A methionine on a loop of the target, a DinB-like domain-containing protein from unclassified Candidatus Eisenbacteria, meets both helices of the minibinder studied here. The rest of the site includes histidine-rich helices, arginine-bearing strands and a loop containing prolines. All structures and changes in binding come from computer modelling, not from experiment.

Target sequence: MEVVSRHVLALPEGFRAREIASFVSQMDDQTRRLTADTRGATVEELGWQPAQGMNTIGMLLAHIAIVEVHWTQFGVLGRAPAPFVESLGIGGDDDGMPLPAEGTPPAALAGKDLAFFDDLLARARRQYKEVATGLAESDLDRVVTRTDRRGRARELDVRWILYHMLEHFAGHYGQILLLRHQYRARQPKA

Starting binder: MRRGRNWEFHEGEIIRKQTQQQLLYEQMMAVENDPEASEEEKAAALQEFKQENRELADEIQKLLEE

Every substitution is made in the binder, and each design is built on and compared with the running best.

The first design is p.Gln22Asn/p.Asn53Leu. In the first helix, Gln22 packs against target Gln175 and Leu178 and hydrogen-bonds to the former's backbone. In the second, Asn53 touches target Met54 and bonds to the backbone of Gln52. Predicted affinity is conserved, and the starting binder stays. Both of those bonds disappear, but Asn22 gains a side-chain bond to target Gln182 and both new residues touch Met54, so gains and losses may cancel.

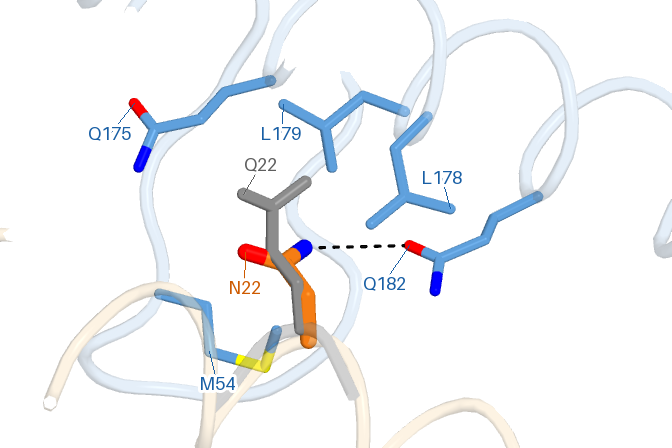
The p.Gln22Asn substitution beside target Met54, Gln175, Leu178 and Gln182, with the old side chain gray, the new one orange and target residues blue. These views use one predicted model apiece and draw its polar contacts as dashes; the description keeps to bonds found in a majority of the models.

At the binder's C-terminus, p.Glu66Ala replaces a residue that only grazes target Arg149 and Arg150. The computed verdict is neutral for binding, and the substitution is dropped. Alanine still brushes Arg150, and the glutamate's charge apparently contributes little.

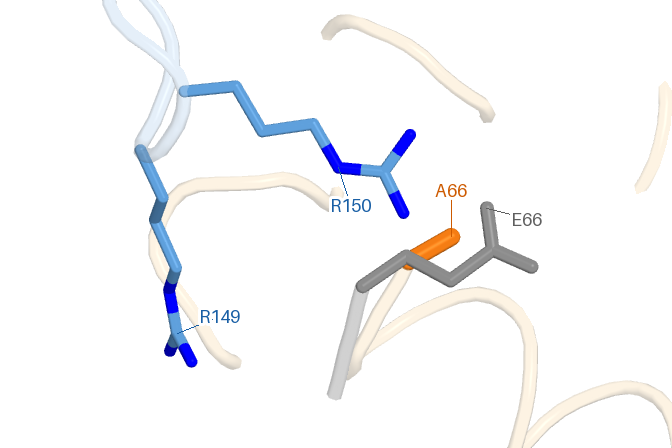
The p.Glu66Ala substitution with target Arg149 and Arg150.

The substitution p.Gln21Trp alters a first-helix residue that bonds to the backbone of target Gly53 and rests against Met54. Its predicted binding outlook is strongly negative. Tryptophan touches both residues but makes no hydrogen bond, and binder Gln61 loses contacts with target Pro98 and Pro100. The bulky ring may disturb how the binder sits between these loops.

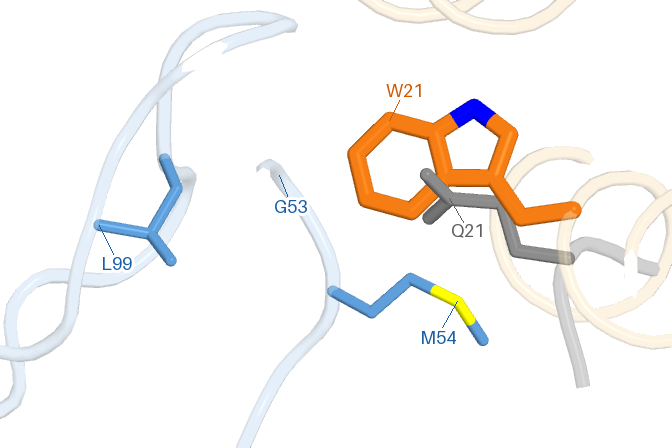
The p.Gln21Trp substitution with target Gly53, Met54 and Leu99.

In p.Phe9Val/p.Arg54Phe, the first-helix phenylalanine being replaced lies across target strand residues Arg146, Thr147, Asp148 and Arg154, while the second-helix arginine touches target Ala101. The pair is predicted to weaken binding. Val9 reaches only Arg154, whereas Phe54 adds a contact with target Glu102. Poorer coverage of the strands is a plausible cause, though the two effects are not separated.

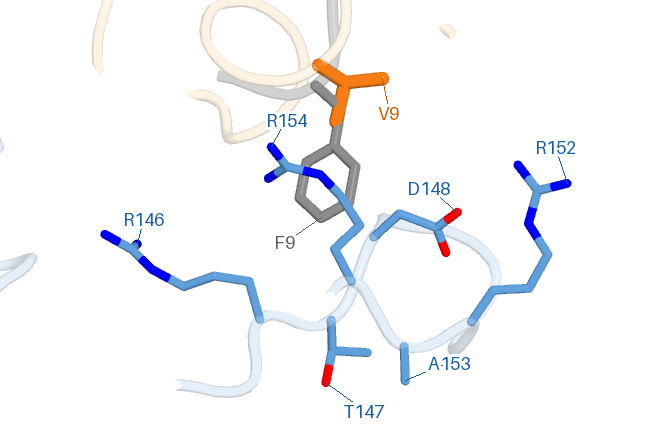
The p.Phe9Val substitution with target Arg146, Thr147, Asp148 and Arg154.

The next design, p.Gln22Leu, returns to the glutamine lying against target Gln175 and Leu178. It improves predicted affinity and becomes the running best. Leucine keeps those neighbours, adds target Met54 and Leu179, and preserves the binder's backbone bond to Gln182. This patch is largely nonpolar, so burying a hydrocarbon side chain probably outweighs the lost bond to Gln175.

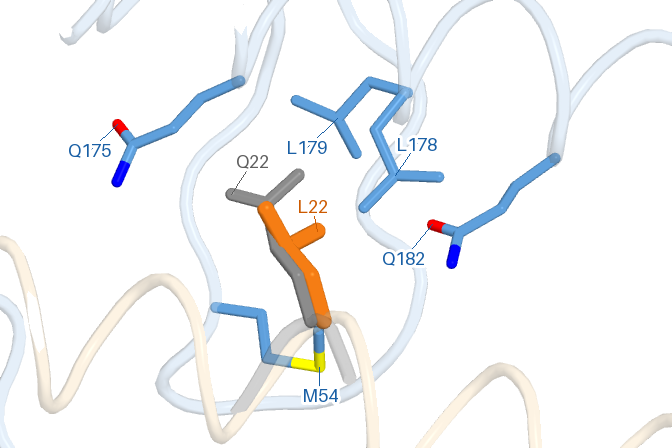
The p.Gln22Leu substitution among target Met54, Gln175, Leu178, Leu179 and Gln182.

With p.Arg54Gln, the binder arginine next to target Ala101 changes by itself. The modelled effect on binding is neutral, and arginine stays. Glutamine makes the same contact, suggesting that positive charge is unnecessary here.

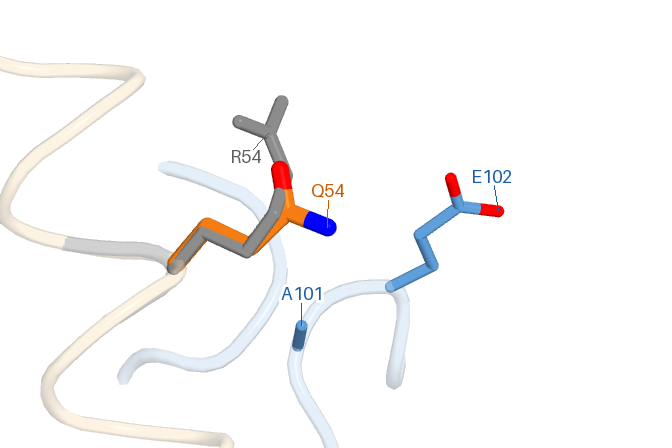
The p.Arg54Gln substitution with target Ala101 and Glu102.

Early in the first helix, p.Glu8Arg reverses the charge of a residue that forms a salt bridge with target Arg146, bonds to His70 and packs against Trp71. The outlook for binding is computed to be negative. Arginine merely leans on His70, and even the backbone bond to target Arg154 goes. A cation is probably ill suited to a place flanked by arginines.

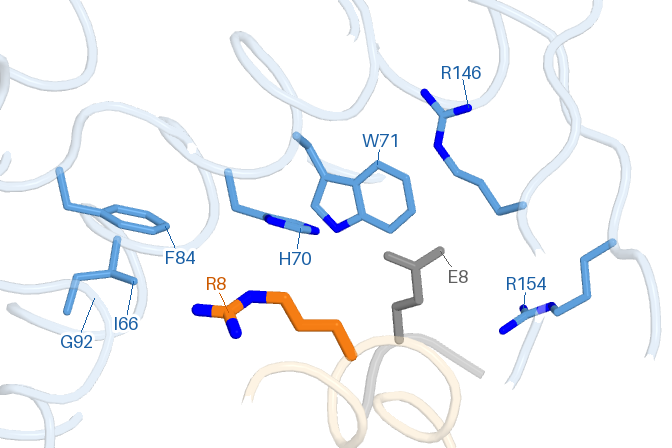
The p.Glu8Arg substitution with target His70, Trp71, Arg146 and Arg154.

Near the other end of that helix, p.Met29Asp replaces a methionine lying against target Arg186. The model makes it a heavy loser for binding. Aspartate does form a salt bridge with Arg186, but binder Leu22 loses touch with target Met54 and Gln175. An exposed ion pair may be poor compensation for nonpolar packing, and aspartate also tends to destabilize helices.

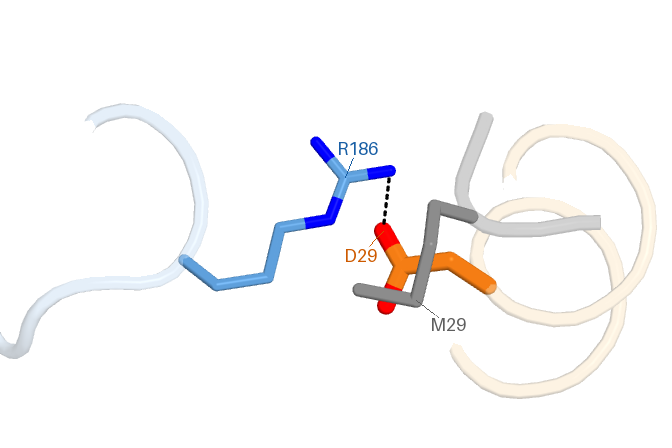
The p.Met29Asp substitution with target Arg186.

The design p.Glu11His/p.Arg54Ile changes a first-helix glutamate that bonds to target His164 and His168, along with the arginine beside target Ala101. Predicted affinity is compromised. His11 touches both histidines without bonding to either, while Ile54 keeps the Ala101 contact. The carboxylate may be the better partner for these imidazole rings, although isoleucine could share the blame.

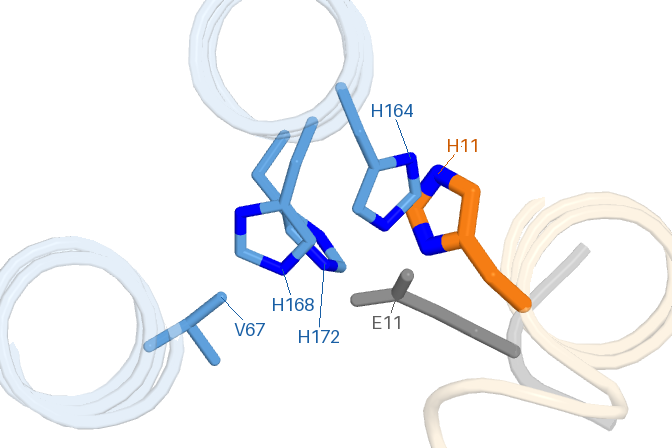
The p.Glu11His substitution with target His164, His168 and His172.

The pair p.Arg3Glu/p.Leu22Val alters two separate regions. In the binder's N-terminal loop, Arg3 forms a salt bridge with target Asp95 and bonds to the backbones of Gly92 and Met97, while Leu22 occupies the patch around target Leu178. The computed verdict is severely destabilizing for binding. Glu3 finds no lasting partner, and Val22 retains only Leu178. Repulsion from Asp95 and an underfilled patch could each contribute.

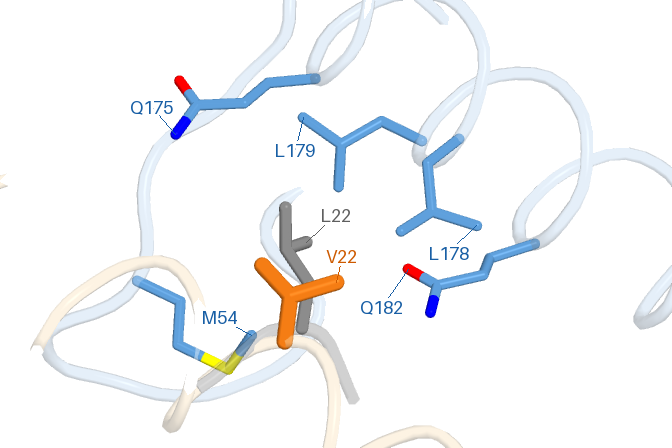
The p.Leu22Val substitution with target Met54, Gln175, Leu178, Leu179 and Gln182.

The substitution p.Tyr25Gln removes a first-helix ring that contacts target Trp48, Pro50, Met54, Gln182 and Arg186. Its predicted effect on binding is negative. Glutamine keeps only Pro50 and Gln182, suggesting that a slender, flexible chain cannot cover this surface as a flat ring does.

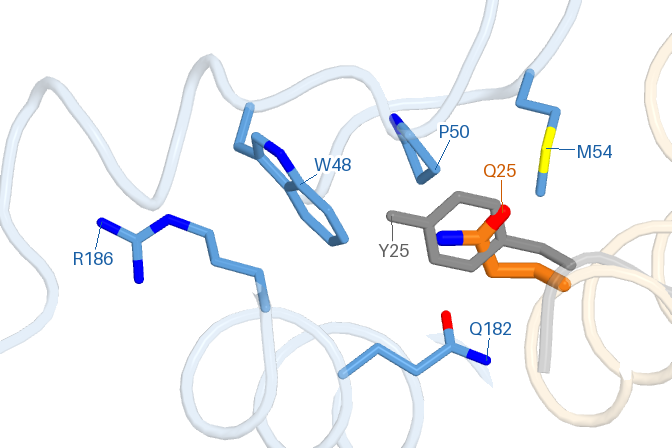
The p.Tyr25Gln substitution with target Trp48, Pro50, Met54, Gln182 and Arg186.

In p.Ile15Val/p.Phe49Tyr, the original residues sit against target His172 (Ile15, first helix) and target Ala51 and Met54 (Phe49, second helix). The model counts the pair a loser for binding. Valine scarcely reaches His172 and Gln175, and tyrosine makes no persistent contact. Both changes are chemically modest, yet either loss of packing could explain the result.

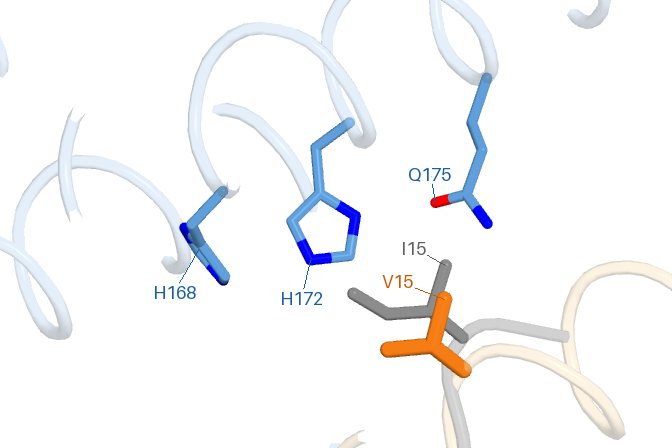
The p.Ile15Val substitution with target His168, His172 and Gln175.

The design p.Phe49Trp/p.Ala57Gly changes that same phenylalanine and a second-helix alanine touching target Ala101. Predicted affinity falls sharply. Tryptophan keeps Ala51 and Met54, but glycine loses Ala101, and binder Gln21 and Gln61 give up backbone partners at target Gly53 and Pro98. Glycine may loosen the helix, or the larger ring may displace it.

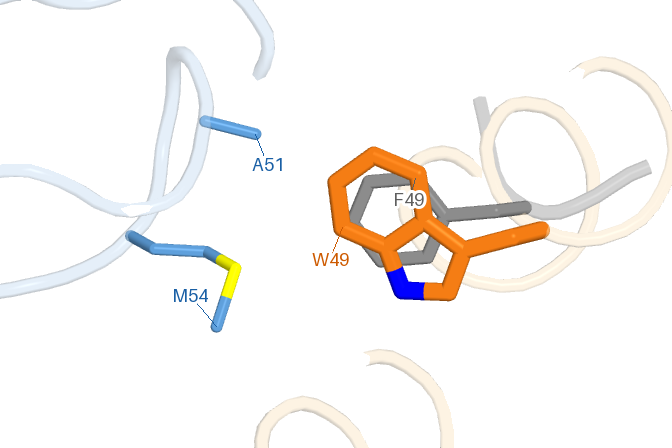
The p.Phe49Trp substitution with target Ala51 and Met54.

With p.Phe9Tyr, a hydroxyl is added to the ring spanning target Arg146, Thr147, Asp148 and Arg154. The change is computed to be neutral for binding and is not kept. Tyrosine retains Asp148 and Arg154 and trades the others for Arg152. Taken with the valine design, this suggests that a broad ring matters more than its exact partners.

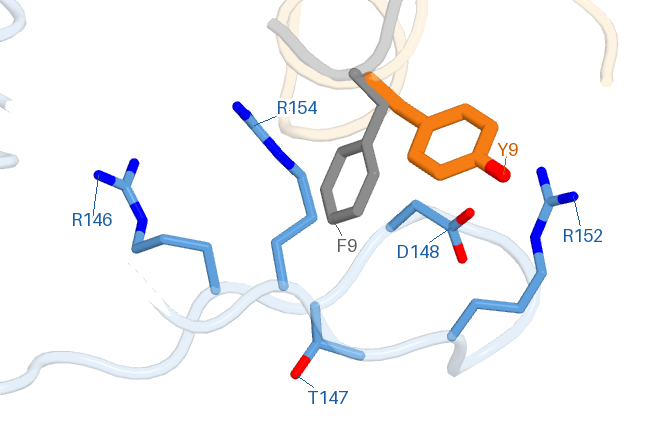
The p.Phe9Tyr substitution with target Arg146, Asp148, Arg152 and Arg154.

The pair p.Ile15Met/p.Glu66Asp revisits the isoleucine on target His172 and the terminal glutamate near target Arg149 and Arg150. The predicted binding outlook is positive, and this design becomes the running best. Methionine extends across target His168, Gly171 and His172, with its backbone bonding to Gln175, while Asp66 remains peripheral. The longer, flexible side chain is a plausible source of the gain, but neither substitution is tested alone.

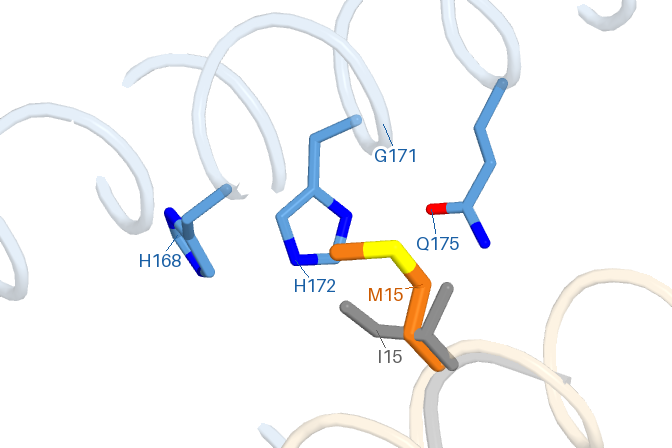
The p.Ile15Met substitution with target His168, Gly171, His172 and Gln175.

The substitution p.Tyr25His alters the ring beside target Trp48, Pro50, Met54 and Gln182, which now also bonds to Arg186. The model rates it neutral for binding, and tyrosine stays. Histidine loses Arg186 but keeps the other neighbours and bonds to Gln182. Unlike glutamine, it offers a flat aromatic face, which probably explains the tolerance.

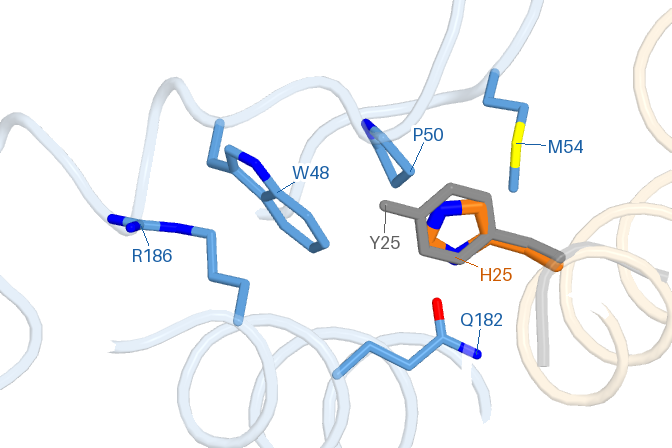
The p.Tyr25His substitution with target Trp48, Pro50, Met54, Gln182 and Arg186.

In p.Gln21Tyr/p.Glu26Phe, aromatic rings replace two polar first-helix residues, which bond to the target's Gly53 backbone and to its His181 and Gln182, respectively. Predicted affinity is reduced. Tyr21 touches only target Met54, and Phe26 packs against Leu178 and Gln182. The new packing apparently fails to repay the lost hydrogen bonds, though the share of each substitution is unknown.

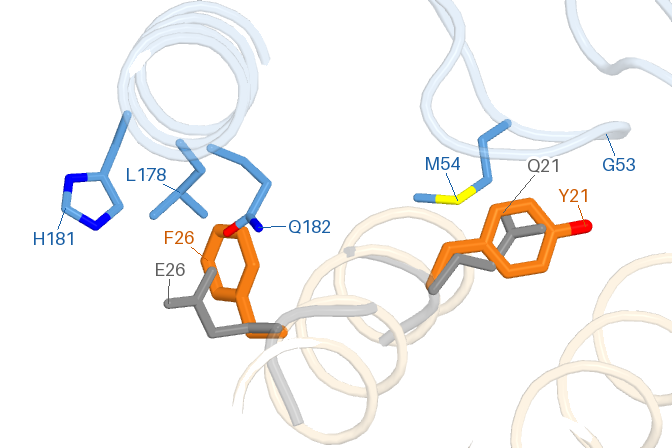
The p.Gln21Tyr/p.Glu26Phe substitutions with target Gly53, Met54, Leu178, His181 and Gln182.

The best design overall carries p.Ile15Met/p.Gln22Leu/p.Glu66Asp. It is predicted to bind far better than the starting binder, and its interface is modelled with confidence.

Final binder: MRRGRNWEFHEGEIMRKQTQQLLLYEQMMAVENDPEASEEEKAAALQEFKQENRELADEIQKLLED

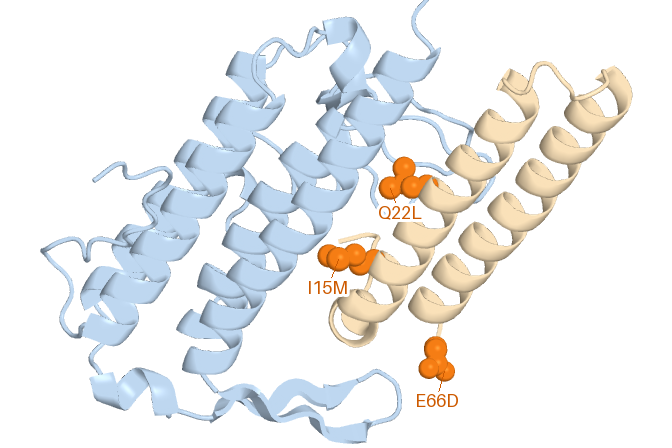
The whole final complex, with the target pale blue, the binder pale orange and side chains that differ from the start shown as orange spheres.

The predictions favor a binder whose first helix lays well-fitted side chains along the target. The clearest preferences are leucine at position 22, against target Met54, Leu178 and Leu179, an aromatic ring at 25, against Trp48 and Pro50, and methionine over aspartate at 29, beside Arg186. Paired substitutions also point to methionine at 15, over the target's histidines, and phenylalanine or tyrosine at 9, on its strands.

Around this packing, the predictions favor glutamate at binder position 8, facing target Arg146, and glutamine at 21, beside Gly53. Less directly, they support keeping binder Arg3, Glu11, Glu26, Phe49 and Ala57. Position 54 accepts glutamine, and 66 accepts alanine. They disfavor reversing paired charges, placing bulky rings at 21 and shrinking the side chains that cover the target, even when the exchange creates a salt bridge.